Student: The target is an ImmA/IrrE family metallo-endopeptidase from Oerskovia: MYDLIEHAESLGLGVQFDDLGARHAHIRDDDVVVINDARSYLLQRAALAHECGHRAHRHVHAVGARETRQEWQADEYAANLLFGPGEYARAEGMYGPDIALLARELGVPARLVLAWRRAWSANLSRALLN

The starting binder is a nanobody: QVQLVQSGGGLVQAGGSLRLSCAASVRLSSLFYMGWYRQAPGKQRELVADINILGYTYYADSGKGRFTISRDNAKNTVYLQMNRLKPEDTAVYYCHALTPYGSGTDAWGQGTQVTVSS

Predicted starting complex, target first:
């Protein structure tokens, strides 16, 4: 967690923890991310990494298709923050392509595995094959 | 347009050591990861080691225990320290980086030859 807090601070975010009921996190107008500490450690890390993604992309409130794209970008950021291509390749080699097993092995929510696969497939095409 | 400039490499006897360097044109804190790949003639390019934006490292089995990836944020440089080199480590080594912004923009270094003689 300390490593993610340092990263958030490098983006100009403060970090606080509180019980948020059903919400995972939110960003206050004073640039403080509040993380729901009633969630598991895994979910708290994922939520903070996701909010770092919104900040890094400088997202503002949006709805509809724009909101959907912002959420994809934030999840992609979070996945690449929490694991890398080597960790993913090791996990897939051990457990195959099953999303639930990969998510457990990588210690992240399944949506971040999906976000990483979407982004890495595009990057792999450019980086390794041509 | 991240640019990666490699240095180090060359010819070394088996059992020897080399340190590869890769300098980035941007701050390392603006990169998701930097990694080293290698490609021997007639083989596919393979991952050797990577280090992510949080400083966590990964090593492929081929170099685990012999290779160390590190970074110097003040110099915007990532290093691959290769110890106890074997003839099988002979390859062109490439530095690779991925940015956290945009559509998965990546960059490759120019490549450096590492030759390990028996």
């Amino acid at each position: 967690m300390y490593d993610l807090i340092e990263h958030a601070e490098s983006l100009g975010l403060g970090v606080q923890f509180d019980d948020l009921g059903a919400r995972h996190a939110h960003i206050r107008d004073d640039d403080v991310v509040v993380i729901n500490d009633a969630r598991s450690y895994l979910l708290q890390r994922a939520a903070l990494a996701h909010e770092c993604g919104h900040r890094a992309h400088r997202h503002v409130h949006a709805v509809g298709a724009r909101e959907t794209r912002q959420e994809w970008q934030a999840d992609e950021y979070a996945a690449n923050l929490l694991f890398g291509p080597g960790e993913y390749a090791r996990a897939e080699g051990m457990y195959g392509p099953d999303i639930a097993l990969l998510a457990r092995e990588l210690g992240v929510p399944a949506r971040l595995v999906l976000a990483w696969r979407r982004a890495w497939s595009a990057n792999l095409s450019r980086a390794l094959l041509n | 347009q991240v640019q990666l400039v490699q240095s180090g490499g060359g010819l070394v006897q088996a059992g020897g050591s080399l340190r590869l360097s890769c300098a980035a044109s941007v701050r390392l804190s603006s990169l998701f990861y930097m990694g080293w790949y290698r490609q021997a003639p007639g083989k596919q390019r393979e991952l050797v080691a990577d280090i992510n934006i949080l400083g966590y490292t990964y090593y492929a089995d081929s170099g685990k225990g012999r290779f160390t990836i590190s970074r110097d944020n003040a110099k915007n440089t990532v290093y691959l320290q290769m110890n106890r080199l074997k003839p099988e480590d002979t390859a062109v080594y490439y530095c690779h980086a991925l940015t956290p912004y945009g559509s998965g923009t990546d960059a490759w270094g120019q490549g450096t030859q590492v030759t390990v003689s028996s």

Where do they meet?

Tutor: On a mostly helical surface that includes target residues D3, H7, Y77, N80, L81, P85, G86 and W120. Numbering runs sequentially along each chain, without an antibody scheme. All structures and effects here are computed, with none measured in the lab.

Student: What does round one, L to M at binder position 54 in CDR2, do?

Tutor: Predicted affinity hardly moves, so the parent, our best design so far, stays. Leucine rests against target D3, H7 and L81. Methionine, also hydrophobic, trades H7 for L4.

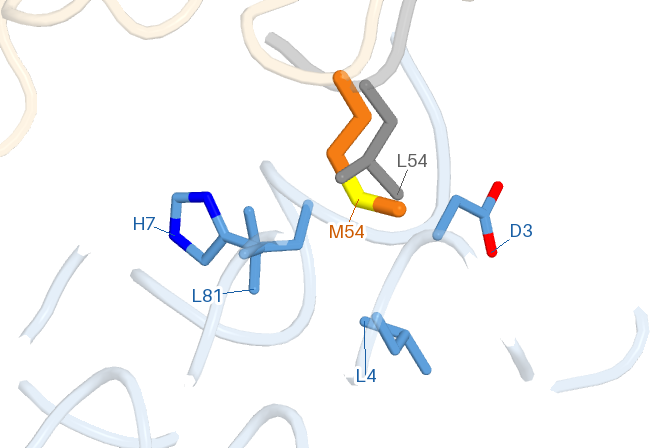
L to M at position 54 near target D3, L4, H7 and L81, with the old side chain gray, the new orange and target residues blue. These views use one predicted model apiece and draw its polar contacts as dashes; a bond that most other predictions lack is treated as absent in the text.

Student: And F to Q at position 32, in CDR1?

Tutor: No real change in affinity is expected, and the parent stands. Glutamine keeps phenylalanine's contacts with target Y77 and N80 and adds L81. The pose shifts, gaining a salt bridge from binder R27 to target E6 but losing binder Y56's hydrogen bond to target D3, among other changes that may cancel out.

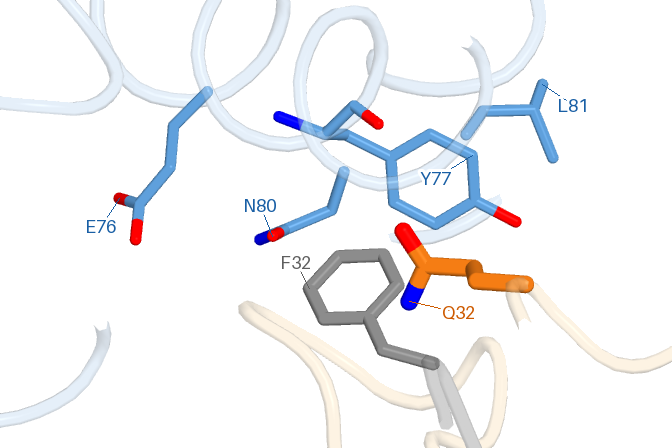
F to Q at position 32, beside target E76, Y77, N80 and L81.

Student: What about P to A at position 100, in CDR3?

Tutor: This mutation is expected to enhance affinity and gives us a new parent. Proline packs against target Y77, whereas alanine only grazes it, and binder Y33 loses target W120. The contacts don't explain the gain; perhaps the loop settles better without proline's ring.

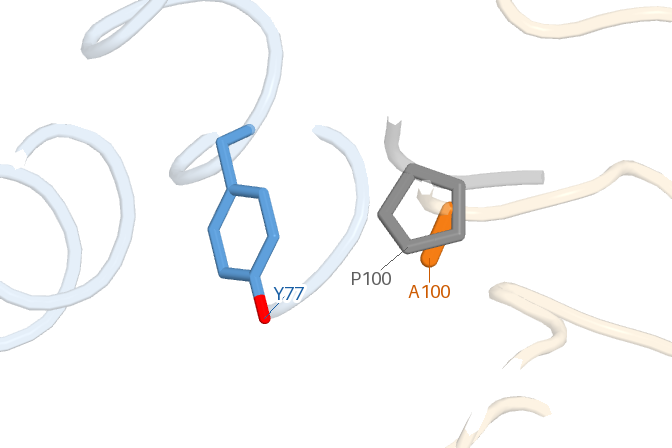
P to A at position 100, with target Y77.

Student: Next is D to E at position 106, also in CDR3.

Tutor: Affinity is expected to stay level, so we keep the parent. The longer side chain has the same charge and simply exchanges contact with target R126 for N123.

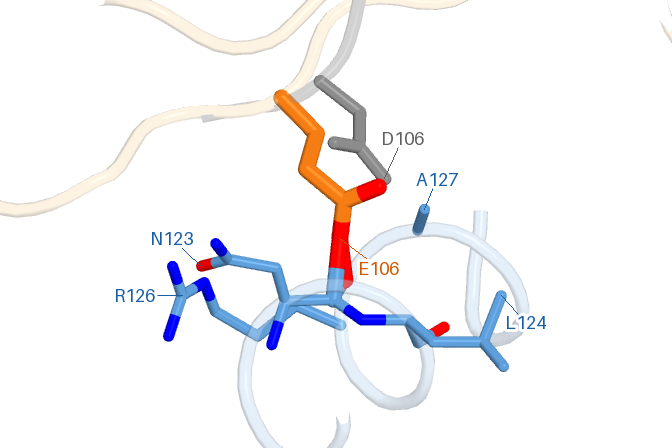
D to E at position 106, near target N123, L124, R126 and A127.

Student: How does D to L at position 50, in CDR2, fare?

Tutor: It is expected to reduce affinity sharply and is dropped. Aspartate lies against target P85 and hydrogen-bonds to the G86 backbone. Leucine cannot make that bond, a possible reason why the variant has no reliable modelled pose.

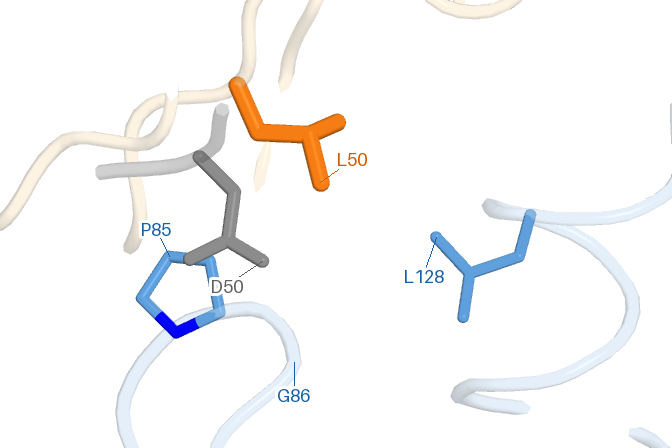
D to L at position 50, with target P85, G86 and L128.

Student: And S to F at position 29, in CDR1?

Tutor: A large drop in affinity is expected, so serine stays. It has no consistent target contact, yet with phenylalanine the binder's placement becomes uncertain. The bulky ring might disturb the loop.

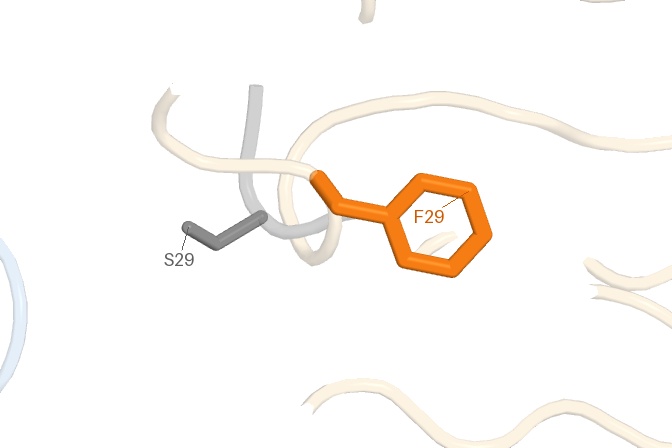
S to F at position 29, with the variant overlaid on the parent's pose.

Student: What follows from Y to H at position 58, in CDR2?

Tutor: That is expected to reduce affinity, and we keep tyrosine, which sits against target G86 and R90. Histidine retains both, adds E87 and hydrogen-bonds to the G86 backbone. Despite those additions, the larger ring may fit this surface better.

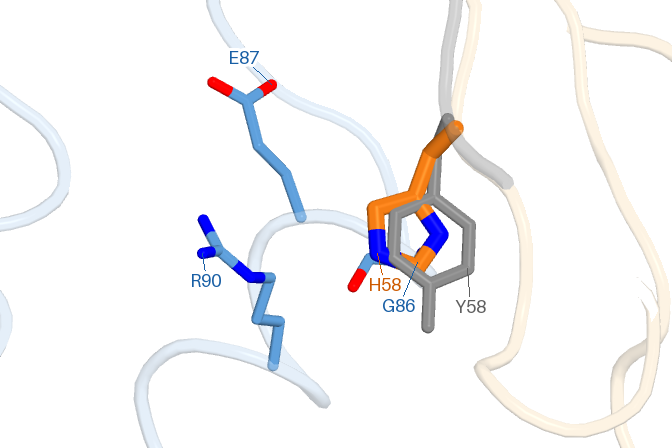
Y to H at position 58, beside target G86, E87 and R90.

Student: And Y to E at position 58?

Tutor: Expected affinity falls steeply, so tyrosine stays again. No trustworthy pose replaces its contacts with target G86 and R90. Glutamate removes the ring and may be repelled by nearby target E87.

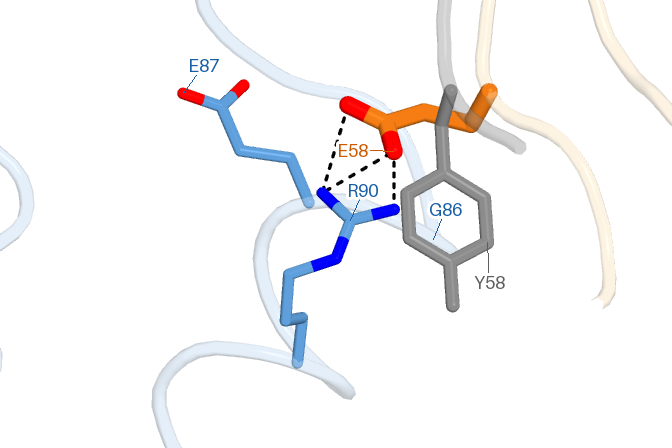
Y to E at position 58, with target G86, E87 and R90.

Student: What about A to G at position 100?

Tutor: Glycine is expected to reduce affinity greatly, and the parent keeps alanine. Alanine only brushes target Y77, yet without it the pose is uncertain. Perhaps proline constrains this loop too much and glycine too little.

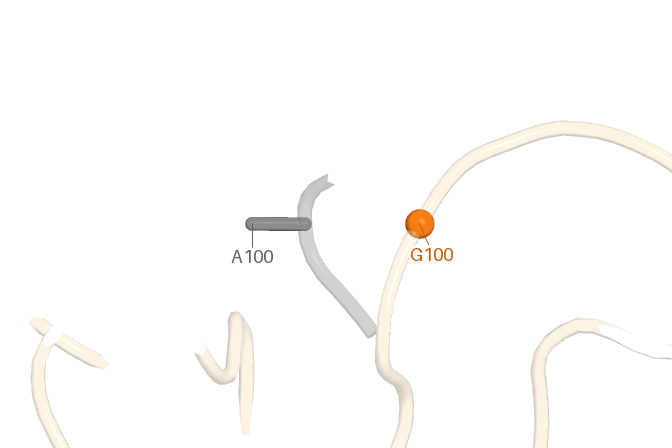
A to G at position 100, with the variant superimposed on the parent's pose.

Student: And G to S at position 104, in CDR3?

Tutor: The predicted effect on affinity is neutral, leaving the parent in place. Both residues merely skim target N123. Binder Y33 gains hydrogen bonds to target N80, without evident benefit.

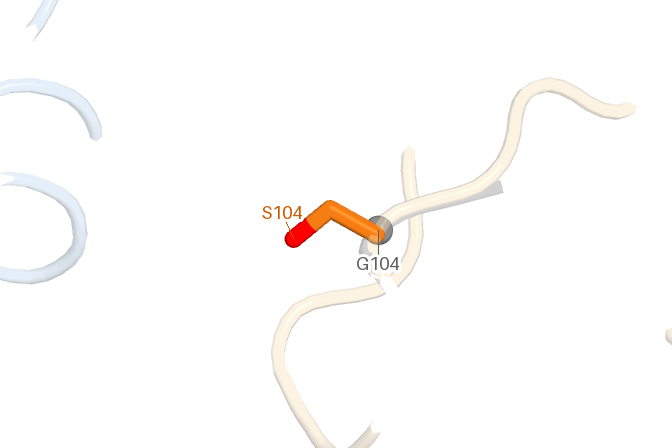
G to S at position 104.

Student: What does D to W at position 106 do?

Tutor: It is expected to enhance affinity, and this variant becomes the parent. Aspartate touches target R126, while tryptophan packs against W120 and N123. Since glutamate also reaches N123 without benefit, the broad ring meeting W120 plausibly matters. Meanwhile, binder Y58 takes over the hydrogen bond to target G86 from binder D50.

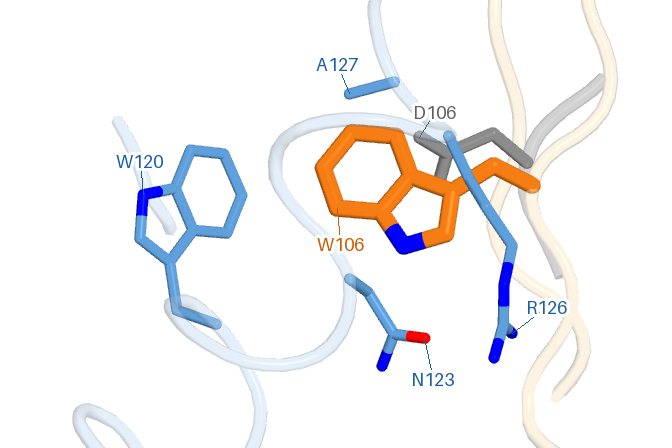
D to W at position 106, among target W120, N123, R126 and A127.

Student: How about F to M at position 32?

Tutor: Lower affinity is expected, so phenylalanine remains. Methionine keeps target Y77 and N80 and adds L81, but binder Y58 loses its hold on target G86 and R90. That distant loss may matter more than the ring, since glutamine is tolerated here in an earlier parent.

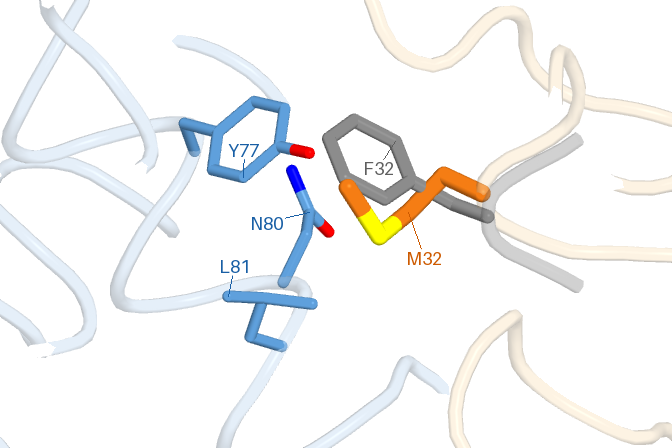
F to M at position 32, next to target Y77, N80 and L81.

Student: And L to I at position 54?

Tutor: We expect this to reduce affinity substantially, and leucine stays. Isoleucine keeps target D3, H7 and L81 and adds L4, while binder Y58 loses its bond to target G86. The contacts hardly account for such a drop. Branching next to the backbone, which leucine and methionine lack, may fit poorly.

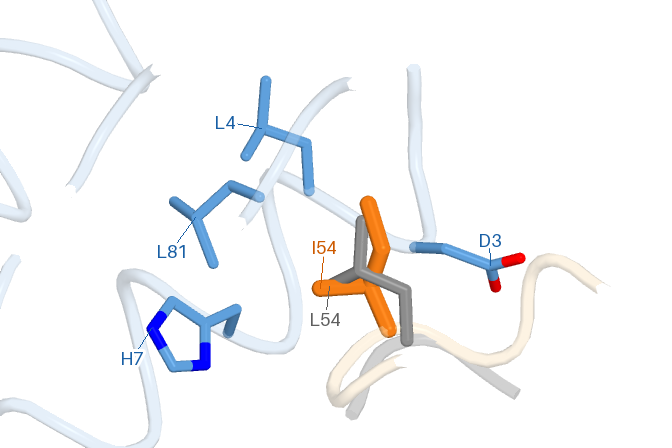
L to I at position 54, near target D3, L4, H7 and L81.

Student: What happens with N to R at position 52, in CDR2?

Tutor: Arginine is expected to enhance affinity greatly and is carried forward. In the parent, asparagine makes only marginal contact with target L81. Arginine hydrogen-bonds to the target backbone at L81 and L82, packs against F83 and E87, and forms a salt bridge with E87. Its reach and positive charge likely suit the backbone oxygens at this helix end and the acid beyond. Binder L98 also gains contact with target N80.

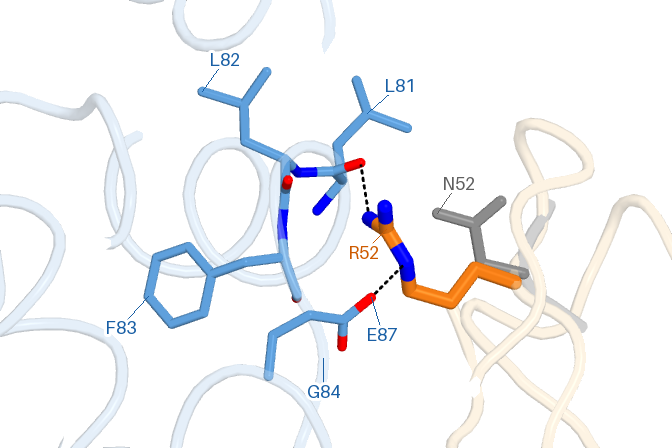
N to R at position 52, with target L81, L82, F83, G84 and E87.

Student: And L to W at position 98, in CDR3?

Tutor: Much weaker binding is expected, so the parent holds. Leucine packs against target N80, whereas tryptophan only grazes E76, N80, A119 and N123. Binder G104 and W106 lose backbone hydrogen bonds to target R126 and N123, respectively, suggesting that the bulk displaces the loop.

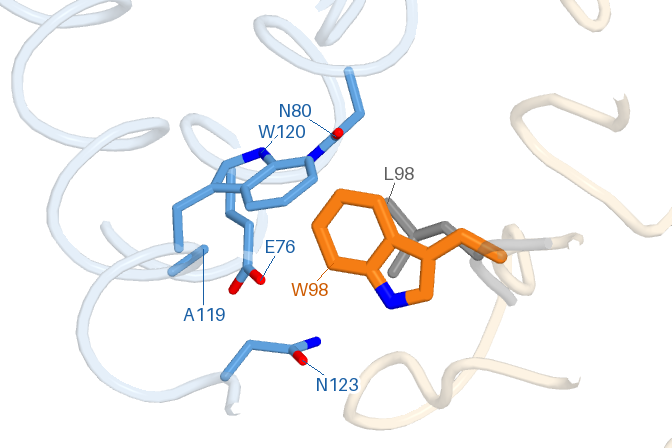
L to W at position 98, among target E76, N80, A119, W120 and N123.

Student: What about I to F at position 53, in CDR2?

Tutor: This is expected to reduce affinity markedly and is not kept. Isoleucine lightly touches target H7 and L81. Phenylalanine packs against H7, but binder L54, Y56 and Y58 lose interactions with target H7, D3 and R90, respectively. The ring may unseat its neighbours, despite new framework contacts elsewhere.

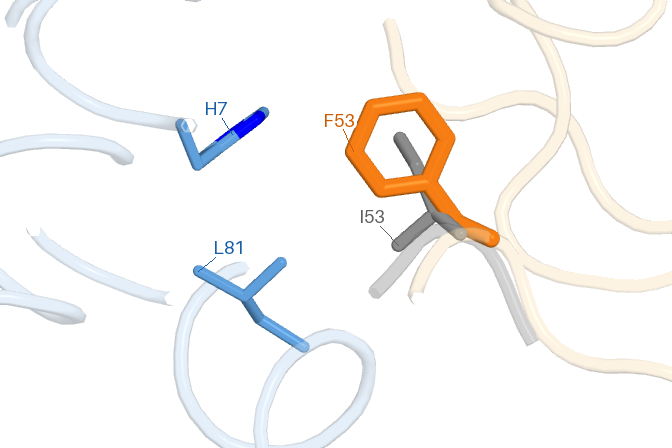
I to F at position 53, beside target H7 and L81.

Student: Which design comes out best?

Tutor: The one combining P to A at position 100, D to W at position 106 and N to R at position 52. Its modelled interface is confident and its expected affinity far above the starting design's: QVQLVQSGGGLVQAGGSLRLSCAASVRLSSLFYMGWYRQAPGKQRELVADIRILGYTYYADSGKGRFTISRDNAKNTVYLQMNRLKPEDTAVYYCHALTAYGSGTWAWGQGTQVTVSS

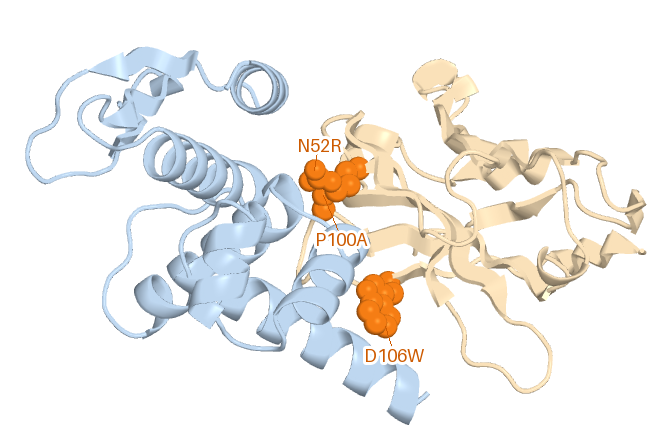
The final complex, with the target pale blue, the binder pale orange and side chains differing from the start as orange spheres.

Student: So what does this target want from a binder?

Tutor: The predictions favor a long, positive side chain at binder position 52, reaching target E87 and the L81 and L82 backbone, and a large aromatic at 106, against target W120, N123, L124 and A127. They favor tyrosine at 58 beside target G86 and R90, leucine or methionine at 54 near target D3 and L81, and phenylalanine at 32 over target Y77 and N80. Aspartate at 50, leucine at 98 and alanine at 100 are also preferred.

They argue against bulky aromatics at binder positions 29, 53 and 98, leucine at 50, isoleucine at 54, methionine at 32, histidine or glutamate at 58, and glycine at 100. An added contact is worth weighing against what the rest of the interface gives up.